Shaping a minibinder for the ribonuclease VapC

The target is VapC, a bacterial ribonuclease. Its site is a mostly helical surface where phenylalanines and other nonpolar side chains are bordered by arginines and lysines.

Target sequence: MKDKVLVDTPVWIEFFRGGNDPVSASLKPLLVRNSAAVSGIVVTELYRGAKGERELRFLMKFLEAVDYIKTDEEVYNKAGSMGHNLSKQGIHIGAVDLIIAQTALEHRMSLYSLDRHFERIAEHYPLKLFQ

Starting minibinder, 94 residues: EEEEELEEELEEILEALREGSENFESISKETAKAILNFLNSFENSRILKALFRAFISVVEDDDDDDDDDDDEELEIQIYEMFIDFLELRAEELQ

Co-folded model of the target and the binder:
Amino acid sequence: MKDKVLVDTPVWIEFFRGGNDPVSASLKPLLVRNSAAVSGIVVTELYRGAKGERELRFLMKFLEAVDYIKTDEEVYNKAGSMGHNLSKQGIHIGAVDLIIAQTALEHRMSLYSLDRHFERIAEHYPLKLFQ
Amino acid sequence: EEEEELEEELEEILEALREGSENFESISKETAKAILNFLNSFENSRILKALFRAFISVVEDDDDDDDDDDDEELEIQIYEMFIDFLELRAEELQ
């Protein structure tokens, strides 16, 4: 899984809005090179947010071209432990973000997100953030 | 050479798609198959094929009345996305 980038929901949303924004400019090359990946929680959020059946079908077909990263029981357990440890340091991260971060850690992937909470995780865990 | 021939075919495909999107005319099954076969000639063509299949699916399903009246906007967005990726891929071949 070297050179793969796990892409968080806000990045996908900005990308699907189109235009010449920096998010689209950075994600397009990853998609062309087959370096972008998506996790199950992100797929769930994207499908849940679809405005109708045609948009949902578009998302389903589009994501067939993106590598799907499985999240197993060990990742959930480790995400919980990570959240507990961070909480002892006054850092409160929601369960979804913990699972996403731990999935990236487990697969040694960079994480592309717009949420600055991941920077706090990276200060305490070897989480690589895509720039 | 072979790369130059592919670029010429790509330009022809782009022009055909641009005409279809602007007029929203359907693309024949034979034309769609030819485009998909041409896309198979590129390395890492997964995203291009996915976008093309998504575009065709949205265009063919135009009579679904369960959705909002924004279906034309979705078709245009998918088409523009496909063109952007196709042009990016063509630039990397040079």

The binder meets VapC with its third and fourth helices. Its Ile47, Leu51, Ile78, Met81 and Phe85 cover a patch that includes the target's Phe15, Leu31, Phe58 and Phe62, while its acidic residues pair with the target's Lys28, Arg33, Arg54 and Arg57.

Every structure and binding effect described here is computed rather than measured. Each candidate adds substitutions to the binder that is the best design so far, and they are carried forward only if the candidate scores above it.

What happens with Asn37Asp and Asp62Gly?

Prediction: The candidate scores about the same as the starting design, which stays in place. Binder position 37, in helix 2, has no lasting target contact in either form. Glycine at loop position 62 gives up a salt bridge to the target's Arg54, perhaps tolerably because other acidic binder residues also pair with that arginine.

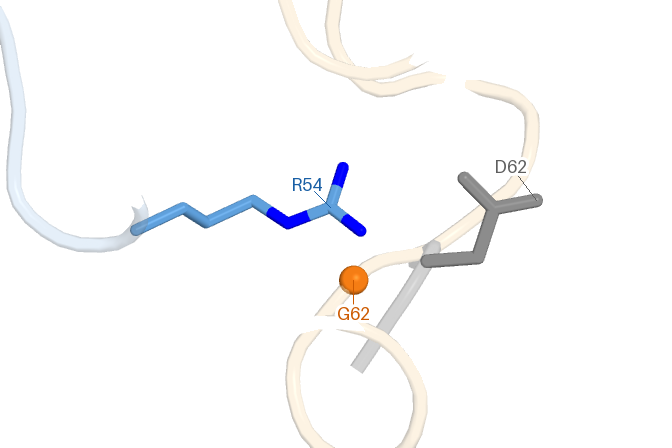
Asp62Gly beside the target's Arg54, with the old side chain in gray, the new residue in orange and the target in blue. Dashes in these pictures mark polar contacts in a single prediction; the text goes by what most predictions agree on, which may be fewer bonds.

How do Ser57Trp and Phe85Leu fare?

Prediction: This is a better predicted binder, and it becomes the best design so far. In helix 3, serine only grazes the target's Lys61, whereas tryptophan lies against its Arg54, Arg57, Phe58 and Lys61. A broad ring suits the long carbon stems of such basic residues. In helix 4, leucine keeps the target's Lys28, Leu31 and Val32 but loses Phe15. Either substitution could supply the gain.

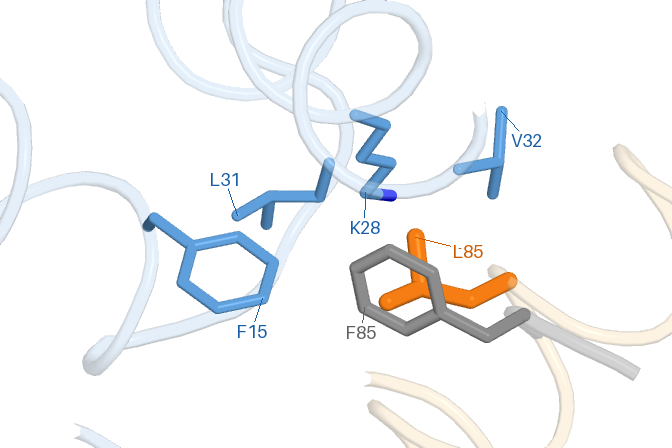
Phe85Leu with the target's Phe15, Lys28, Leu31 and Val32.

What about Leu51Ala and Arg53Glu, both in helix 3?

Prediction: The pair scores below the best design so far. The binder's Leu51 spans the target's Phe58 and Phe62, but alanine reaches only Phe62. Position 53 has no stable target contact either way, so thinner coverage of the aromatic patch is the likelier cause.

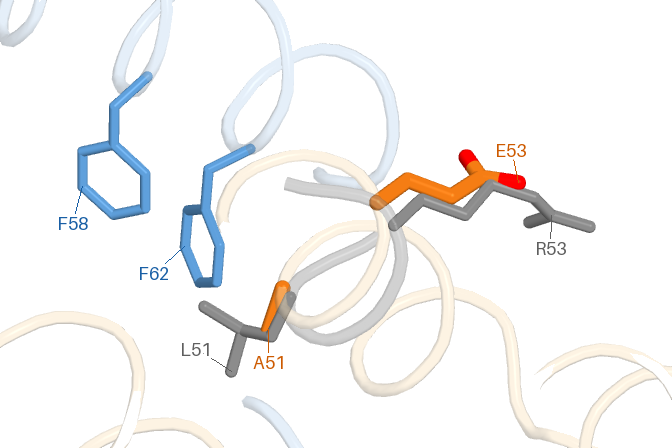
Leu51Ala and Arg53Glu with the target's Phe58 and Phe62.

What do Asn44Gln and Leu51Lys do?

Prediction: The candidate is predicted to bind far worse, and it cannot be placed reliably on the target. Beforehand, the binder's loop residue Asn44 touches the target's Asn34, and Leu51 rests on two target phenylalanines. Burying a charge among those rings would plausibly be costly, though there are no trustworthy new contacts to inspect.

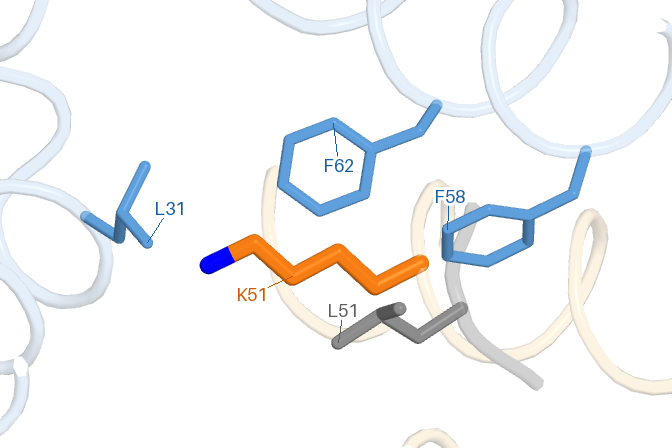
Leu51Lys with the target's Leu31, Phe58 and Phe62.

Where do Trp57Ser, Asp62Gly and Met81Ile lead?

Prediction: They give a poorer predicted binder. Of the target residues under the tryptophan, serine keeps only Lys61. In helix 4, isoleucine retains the target's Phe15 and Phe16 but misses Phe58, which the longer methionine reaches. Binder position 62 only brushes the target's Arg54 before and after, so lost packing seems the better explanation.

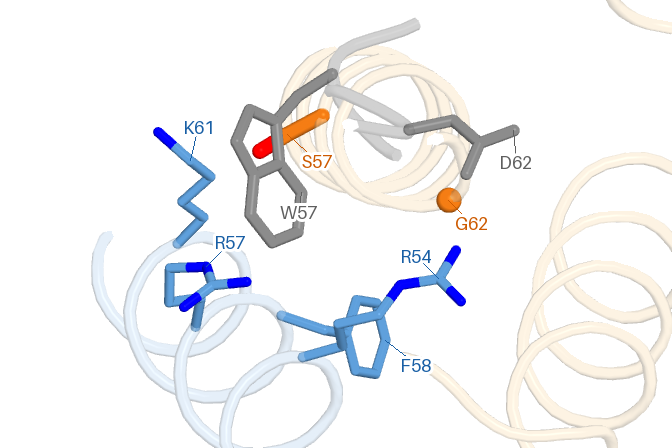
Trp57Ser and Asp62Gly with the target's Arg54, Arg57, Phe58 and Lys61.

How does the design respond to Asp71Glu, Gln77Arg and Met81Ile, all in helix 4?

Prediction: It is predicted to bind worse. The binder's Glu71 preserves the salt bridge to the target's Arg54. Its Arg77, however, merely skims the target's Phe16 and Arg17, losing glutamine's hydrogen bond to the Phe16 backbone, and isoleucine again misses the target's Phe58. These losses cannot be weighed separately.

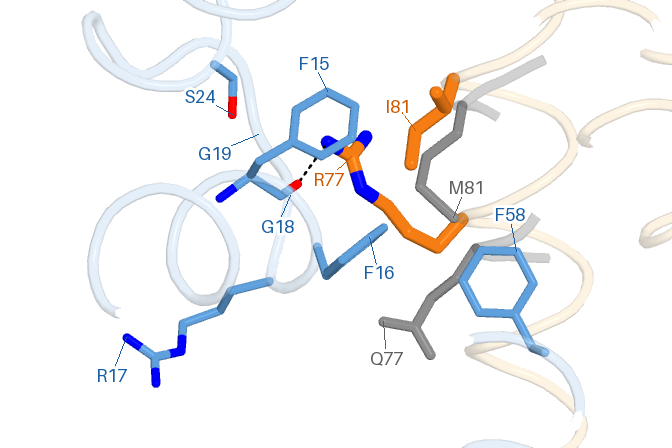
Met81Ile and Gln77Arg with target residues including Phe15, Phe16, Arg17 and Phe58.

What comes of Phe24Pro and Leu88Val?

Prediction: This candidate scores above the best design so far and takes its place. Binder position 24 sits in a loop without sustained target contact. Valine, in helix 4, keeps the target's Pro29 and Val32 while letting go of Lys28. Next door, the binder's Arg89 gains packing and a backbone hydrogen bond with the target's Val32, and its Ile47 reaches the target's Val66. The binder may be seated more favorably, through either substitution.

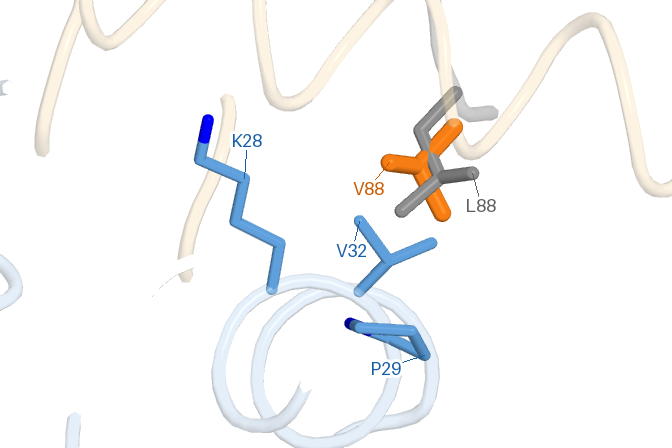
Leu88Val with the target's Lys28, Pro29 and Val32.

What if Gln77Phe is paired with Met81Ile?

Prediction: The result is a poorer predicted binder. Phenylalanine touches the target's Phe16, Gly18 and Phe58, but its ring cannot replace glutamine's hydrogen bond to the backbone. Isoleucine holds only the target's Phe15, dropping Phe16 and Phe58. The added aromatic packing apparently fails to cover these losses.

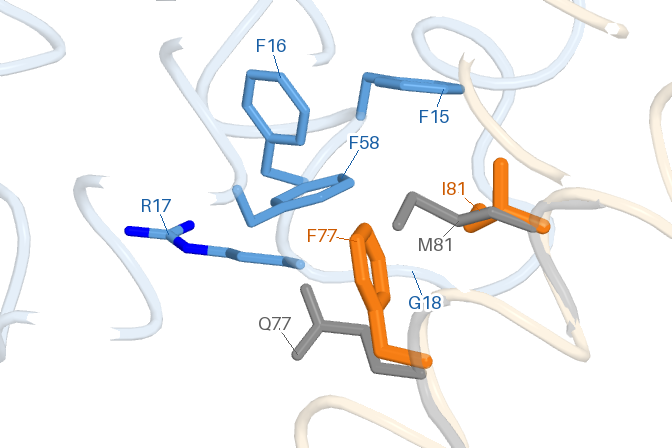
Gln77Phe and Met81Ile with the target's Phe15, Phe16, Gly18 and Phe58.

How do Asn37Asp and Trp57Ser work together?

Prediction: They score below the best design so far. Binder position 37 still makes no regular contact. Serine trades tryptophan's packing against the target's Arg57 and Lys61 for a hydrogen bond to Lys61. Hydrogen bonds from the binder's Arg46 and Arg89 also disappear, so the cost may be spread across the interface.

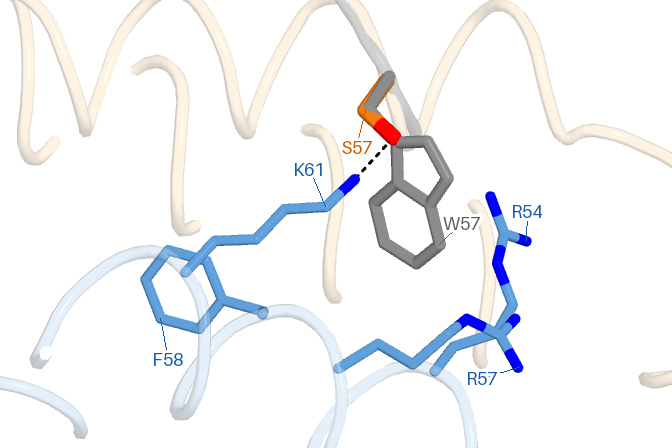
Trp57Ser with the target's Arg54, Arg57, Phe58 and Lys61.

And Trp57Ser with Asp70Glu?

Prediction: Predicted binding is essentially unchanged, and neither substitution is kept. Serine touches the target's Lys61 but loses its Arg57, while binder position 70, in helix 4, has no persistent contact. The binder's Glu75 gains a salt bridge to the target's Arg54, which may compensate. The tryptophan thus looks dispensable in some settings.

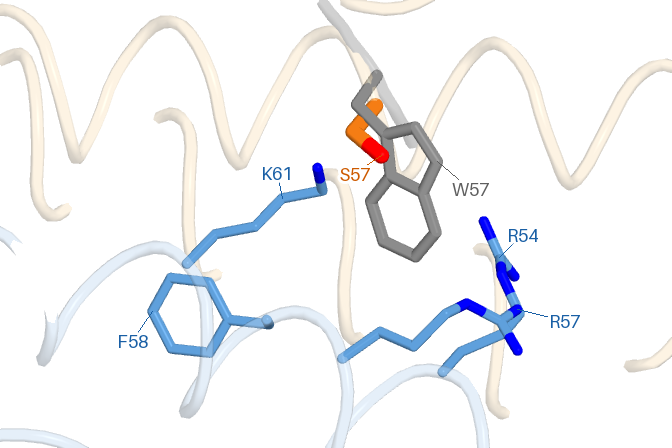
Trp57Ser shown among the target's Arg54, Arg57, Phe58 and Lys61.

What follows from Ala50Lys and Val58Ile in helix 3?

Prediction: This is a far poorer predicted binder. Alanine hardly meets the target, whereas lysine lies against its Lys61 and Ala65 and forms a salt bridge with its Glu64. Isoleucine preserves a backbone hydrogen bond with the target's Arg54. Elsewhere, contacts with the target's Arg33, Val66 and Val32 backbone vanish, suggesting that the long lysine gains its salt bridge at the expense of the wider fit.

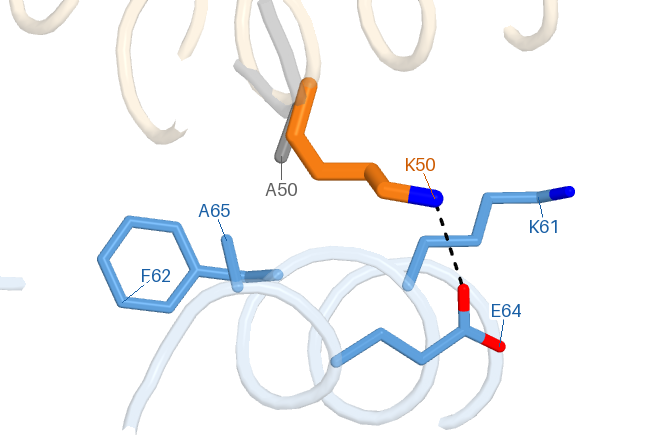
Ala50Lys with the target's Lys61, Phe62, Glu64 and Ala65.

What is the effect of Phe82Leu and Asp84Glu in helix 4?

Prediction: The candidate scores far below the best design so far. The contacts do little to explain it. Binder position 82 has no firm target contact, either acid at 84 pairs with the target's Lys28, and only the packing of the binder's Arg46 against the target's Ala65 is lost. Phe82 might support the binder's own fold.

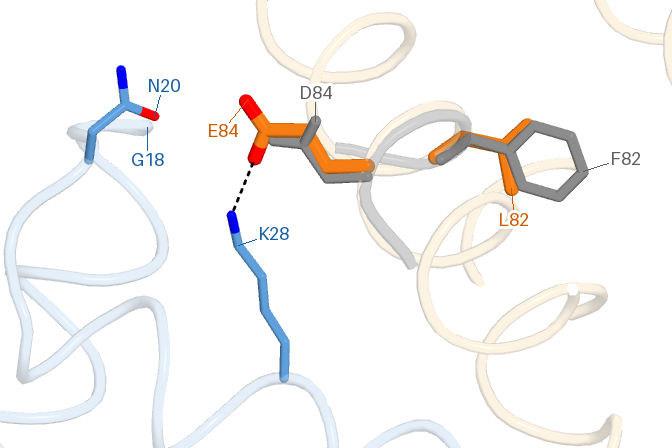
Asp84Glu and Phe82Leu with the target's Gly18, Asn20 and Lys28.

What happens with Ala16Leu, Gln77Arg and Asp84Glu?

Prediction: The candidate is predicted to bind better, and all three are carried forward. The binder's Arg77 hydrogen bonds to the target backbone at both Phe15 and Phe16, where glutamine reaches only Phe16, and lies along Phe16, Arg17 and Gly18. Arginine's several hydrogen bond donors suit exposed backbone carbonyls. Its looser fit earlier may reflect having isoleucine nearby at 81 instead of methionine.

The binder's Glu84 keeps the salt bridge to the target's Lys28, and its Leu16, in helix 1, stays off the interface, though either may contribute. Glu84's presence here also points to Phe82Leu as the previous candidate's problem.

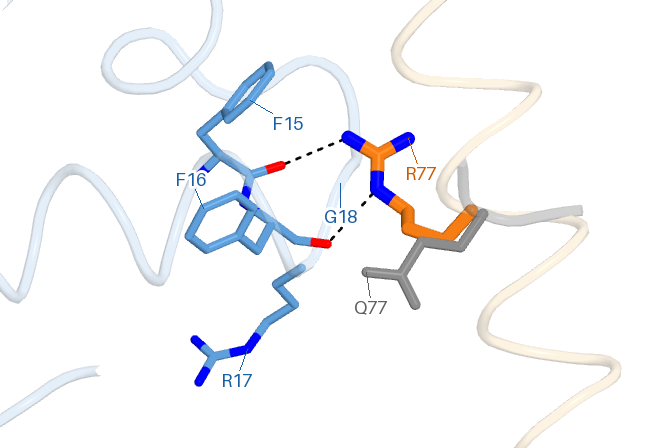
Gln77Arg with the target's Phe15, Phe16, Arg17 and Gly18.

How do Trp57Ser and Ile78Ser fare?

Prediction: They score about level with the best design so far and are not adopted. Serine at 57 again loses the target's Arg57, while serine at 78, in helix 4, still touches the target's Phe58. The binder's Val58 and Asp61 pick up contacts with that phenylalanine and arginine respectively, possibly offsetting the smaller side chains.

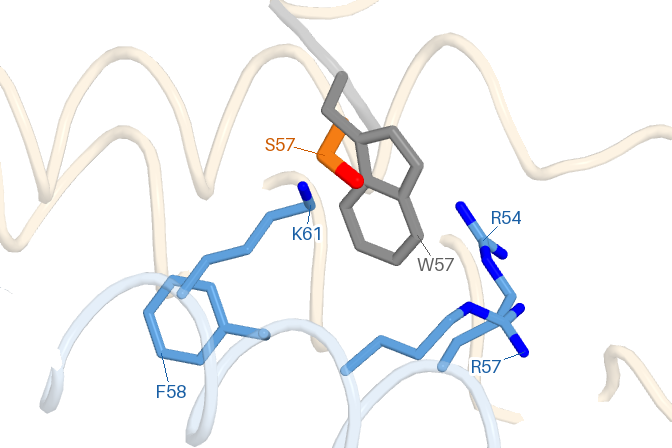
Trp57Ser alongside the target's Arg54, Arg57, Phe58 and Lys61.

What about Val58Ile with Asp71Glu?

Prediction: The modelled binding is comparable, so the best design so far stands. Isoleucine exchanges a backbone hydrogen bond with the target's Arg54 for packing against it, and glutamate maintains the salt bridge to the same residue. Tolerance of Val58Ile here suggests that Ala50Lys drives the steep drop when those two are combined.

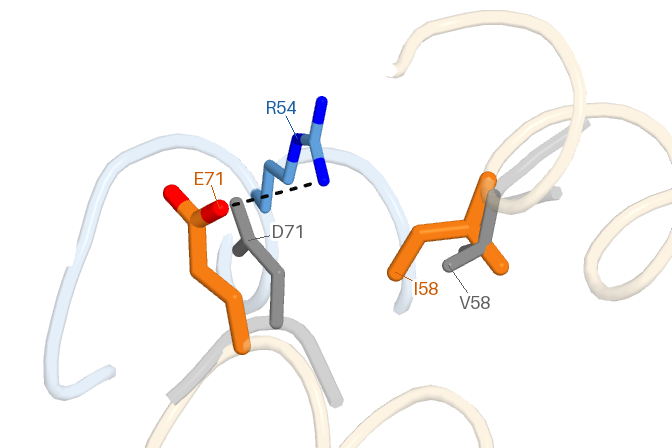
Asp71Glu and Val58Ile with the target's Arg54.

What do Leu74Val and Arg77His do in helix 4?

Prediction: They make a poorer predicted binder. Valine keeps the target's Arg54 but falls short of Phe58. Histidine retains packing and a backbone hydrogen bond at the target's Phe16 but loses Phe15, Arg17 and Gly18. Both side chains are shorter, and reduced reach at either position could be responsible.

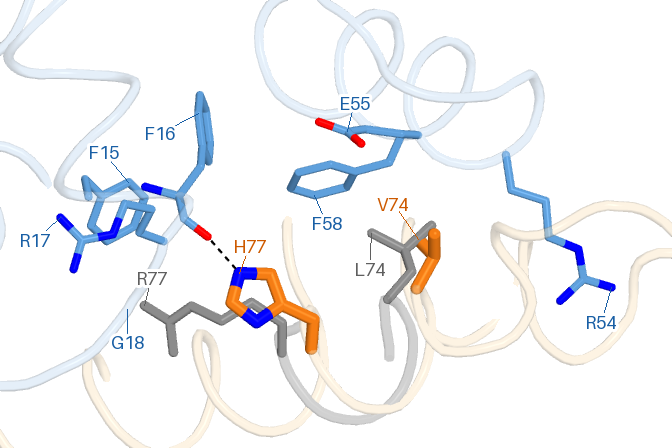
Arg77His and Leu74Val with target residues including Phe15, Phe16, Arg54 and Phe58.

Where do Leu51Ala, Asp62Gly and Met81Ile leave the design?

Prediction: It scores below the best design so far. Alanine loses the target's Phe58, glycine gives up the salt bridge to its Arg54, and isoleucine this time loses its Phe16. Since Asp62Gly is tolerated in an earlier candidate, the reduced aromatic coverage is the stronger suspect.

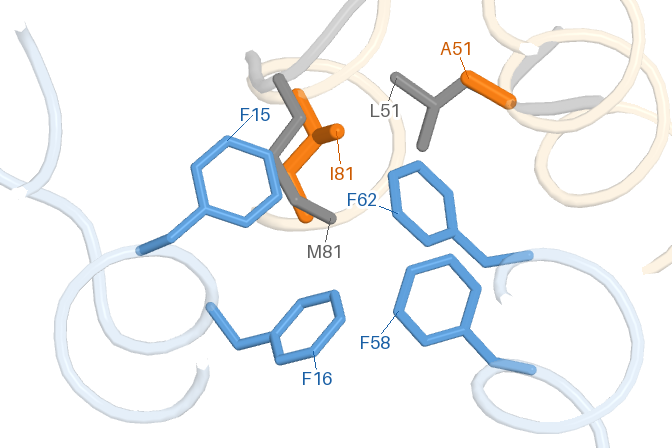
Met81Ile and Leu51Ala with the target's Phe15, Phe16, Phe58 and Phe62.

And Leu51Ala with Met81Ile, leaving the binder's Asp62 in place?

Prediction: This too is predicted to bind worse. Alanine again loses the target's Phe58, and isoleucine its Phe16. The pair is therefore enough to lower predicted binding without the loop substitution, although their individual shares remain unknown.

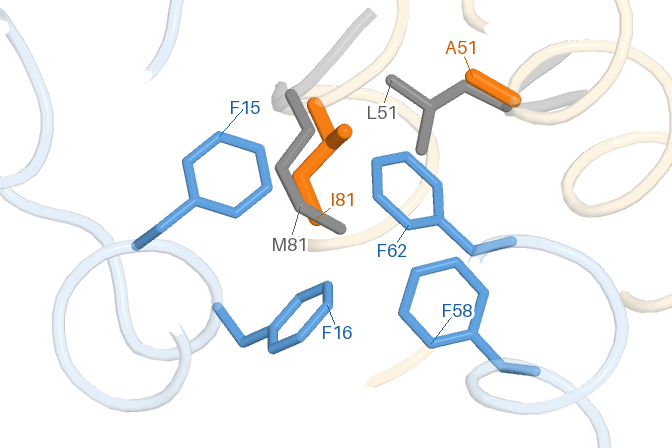
Met81Ile and Leu51Ala shown among the target's Phe15, Phe16, Phe58 and Phe62.

What comes of Trp57Ser and Ile78Gly?

Prediction: The candidate scores far below the best design so far. Serine at 57 loses the target's Arg57 but touches and hydrogen bonds to its Lys61, while glycine loses contact with its Phe58. The otherwise identical candidate with serine at 78 holds level, which singles out glycine. It may leave a gap at the interface, loosen helix 4, or both.

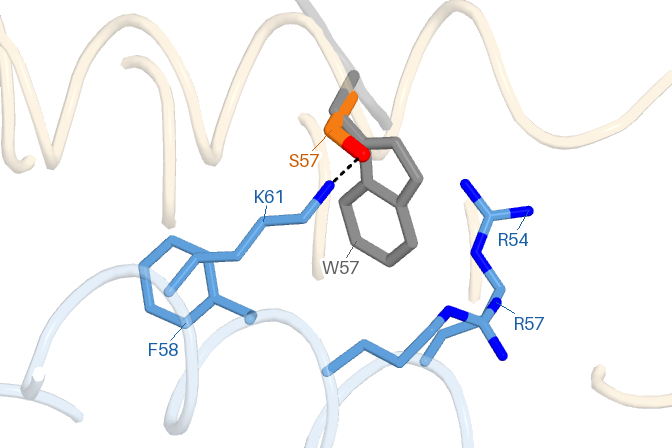
Trp57Ser near the target's Arg54, Arg57, Phe58 and Lys61.

The best design overall combines Ala16Leu, Phe24Pro, Ser57Trp, Gln77Arg, Asp84Glu, Phe85Leu and Leu88Val. It is predicted to bind far better than the starting design, with a confidently modelled interface.

Final sequence: EEEEELEEELEEILELLREGSENPESISKETAKAILNFLNSFENSRILKALFRAFIWVVEDDDDDDDDDDDEELEIRIYEMFIELLEVRAEELQ

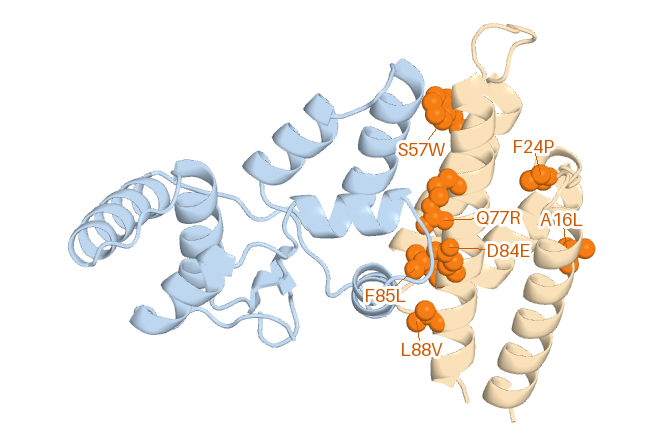
The final complex, with the target in pale blue, the binder in pale orange and the side chains that differ from the start as orange spheres.

For this site, the predictions favor nonpolar side chains with enough reach to cover the target's Phe15, Phe16, Phe58 and Phe62. The binder's Leu51 and Met81 are the clearest examples, joined by Ile47, Leu74 and Ile78. Every candidate replacing Leu51 or Met81 scores lower, although neither is ever changed alone. The binder's Leu85 and Val88 extend this coverage around the target's Val32.

Around that center, the favored design uses polar partners. The binder's Arg77 and Arg89 hydrogen bond to target backbone, and its Arg46 pairs with the target's Asp67. Acids at binder positions 61, 62 and 71 meet the target's Arg54, while those at 84 and 92 meet its Lys28 and Arg33. This rim appears more forgiving, since the binder's Asp62 and even its broad Trp57 can sometimes be replaced without a predicted penalty.

The predictions argue against glycine at binder position 78 and, less directly, against alanine or lysine at 51, isoleucine at 81 and lysine at 50. They also favor keeping the reach of Leu74 and Arg77, and retaining the binder's Phe82, which may matter without touching VapC.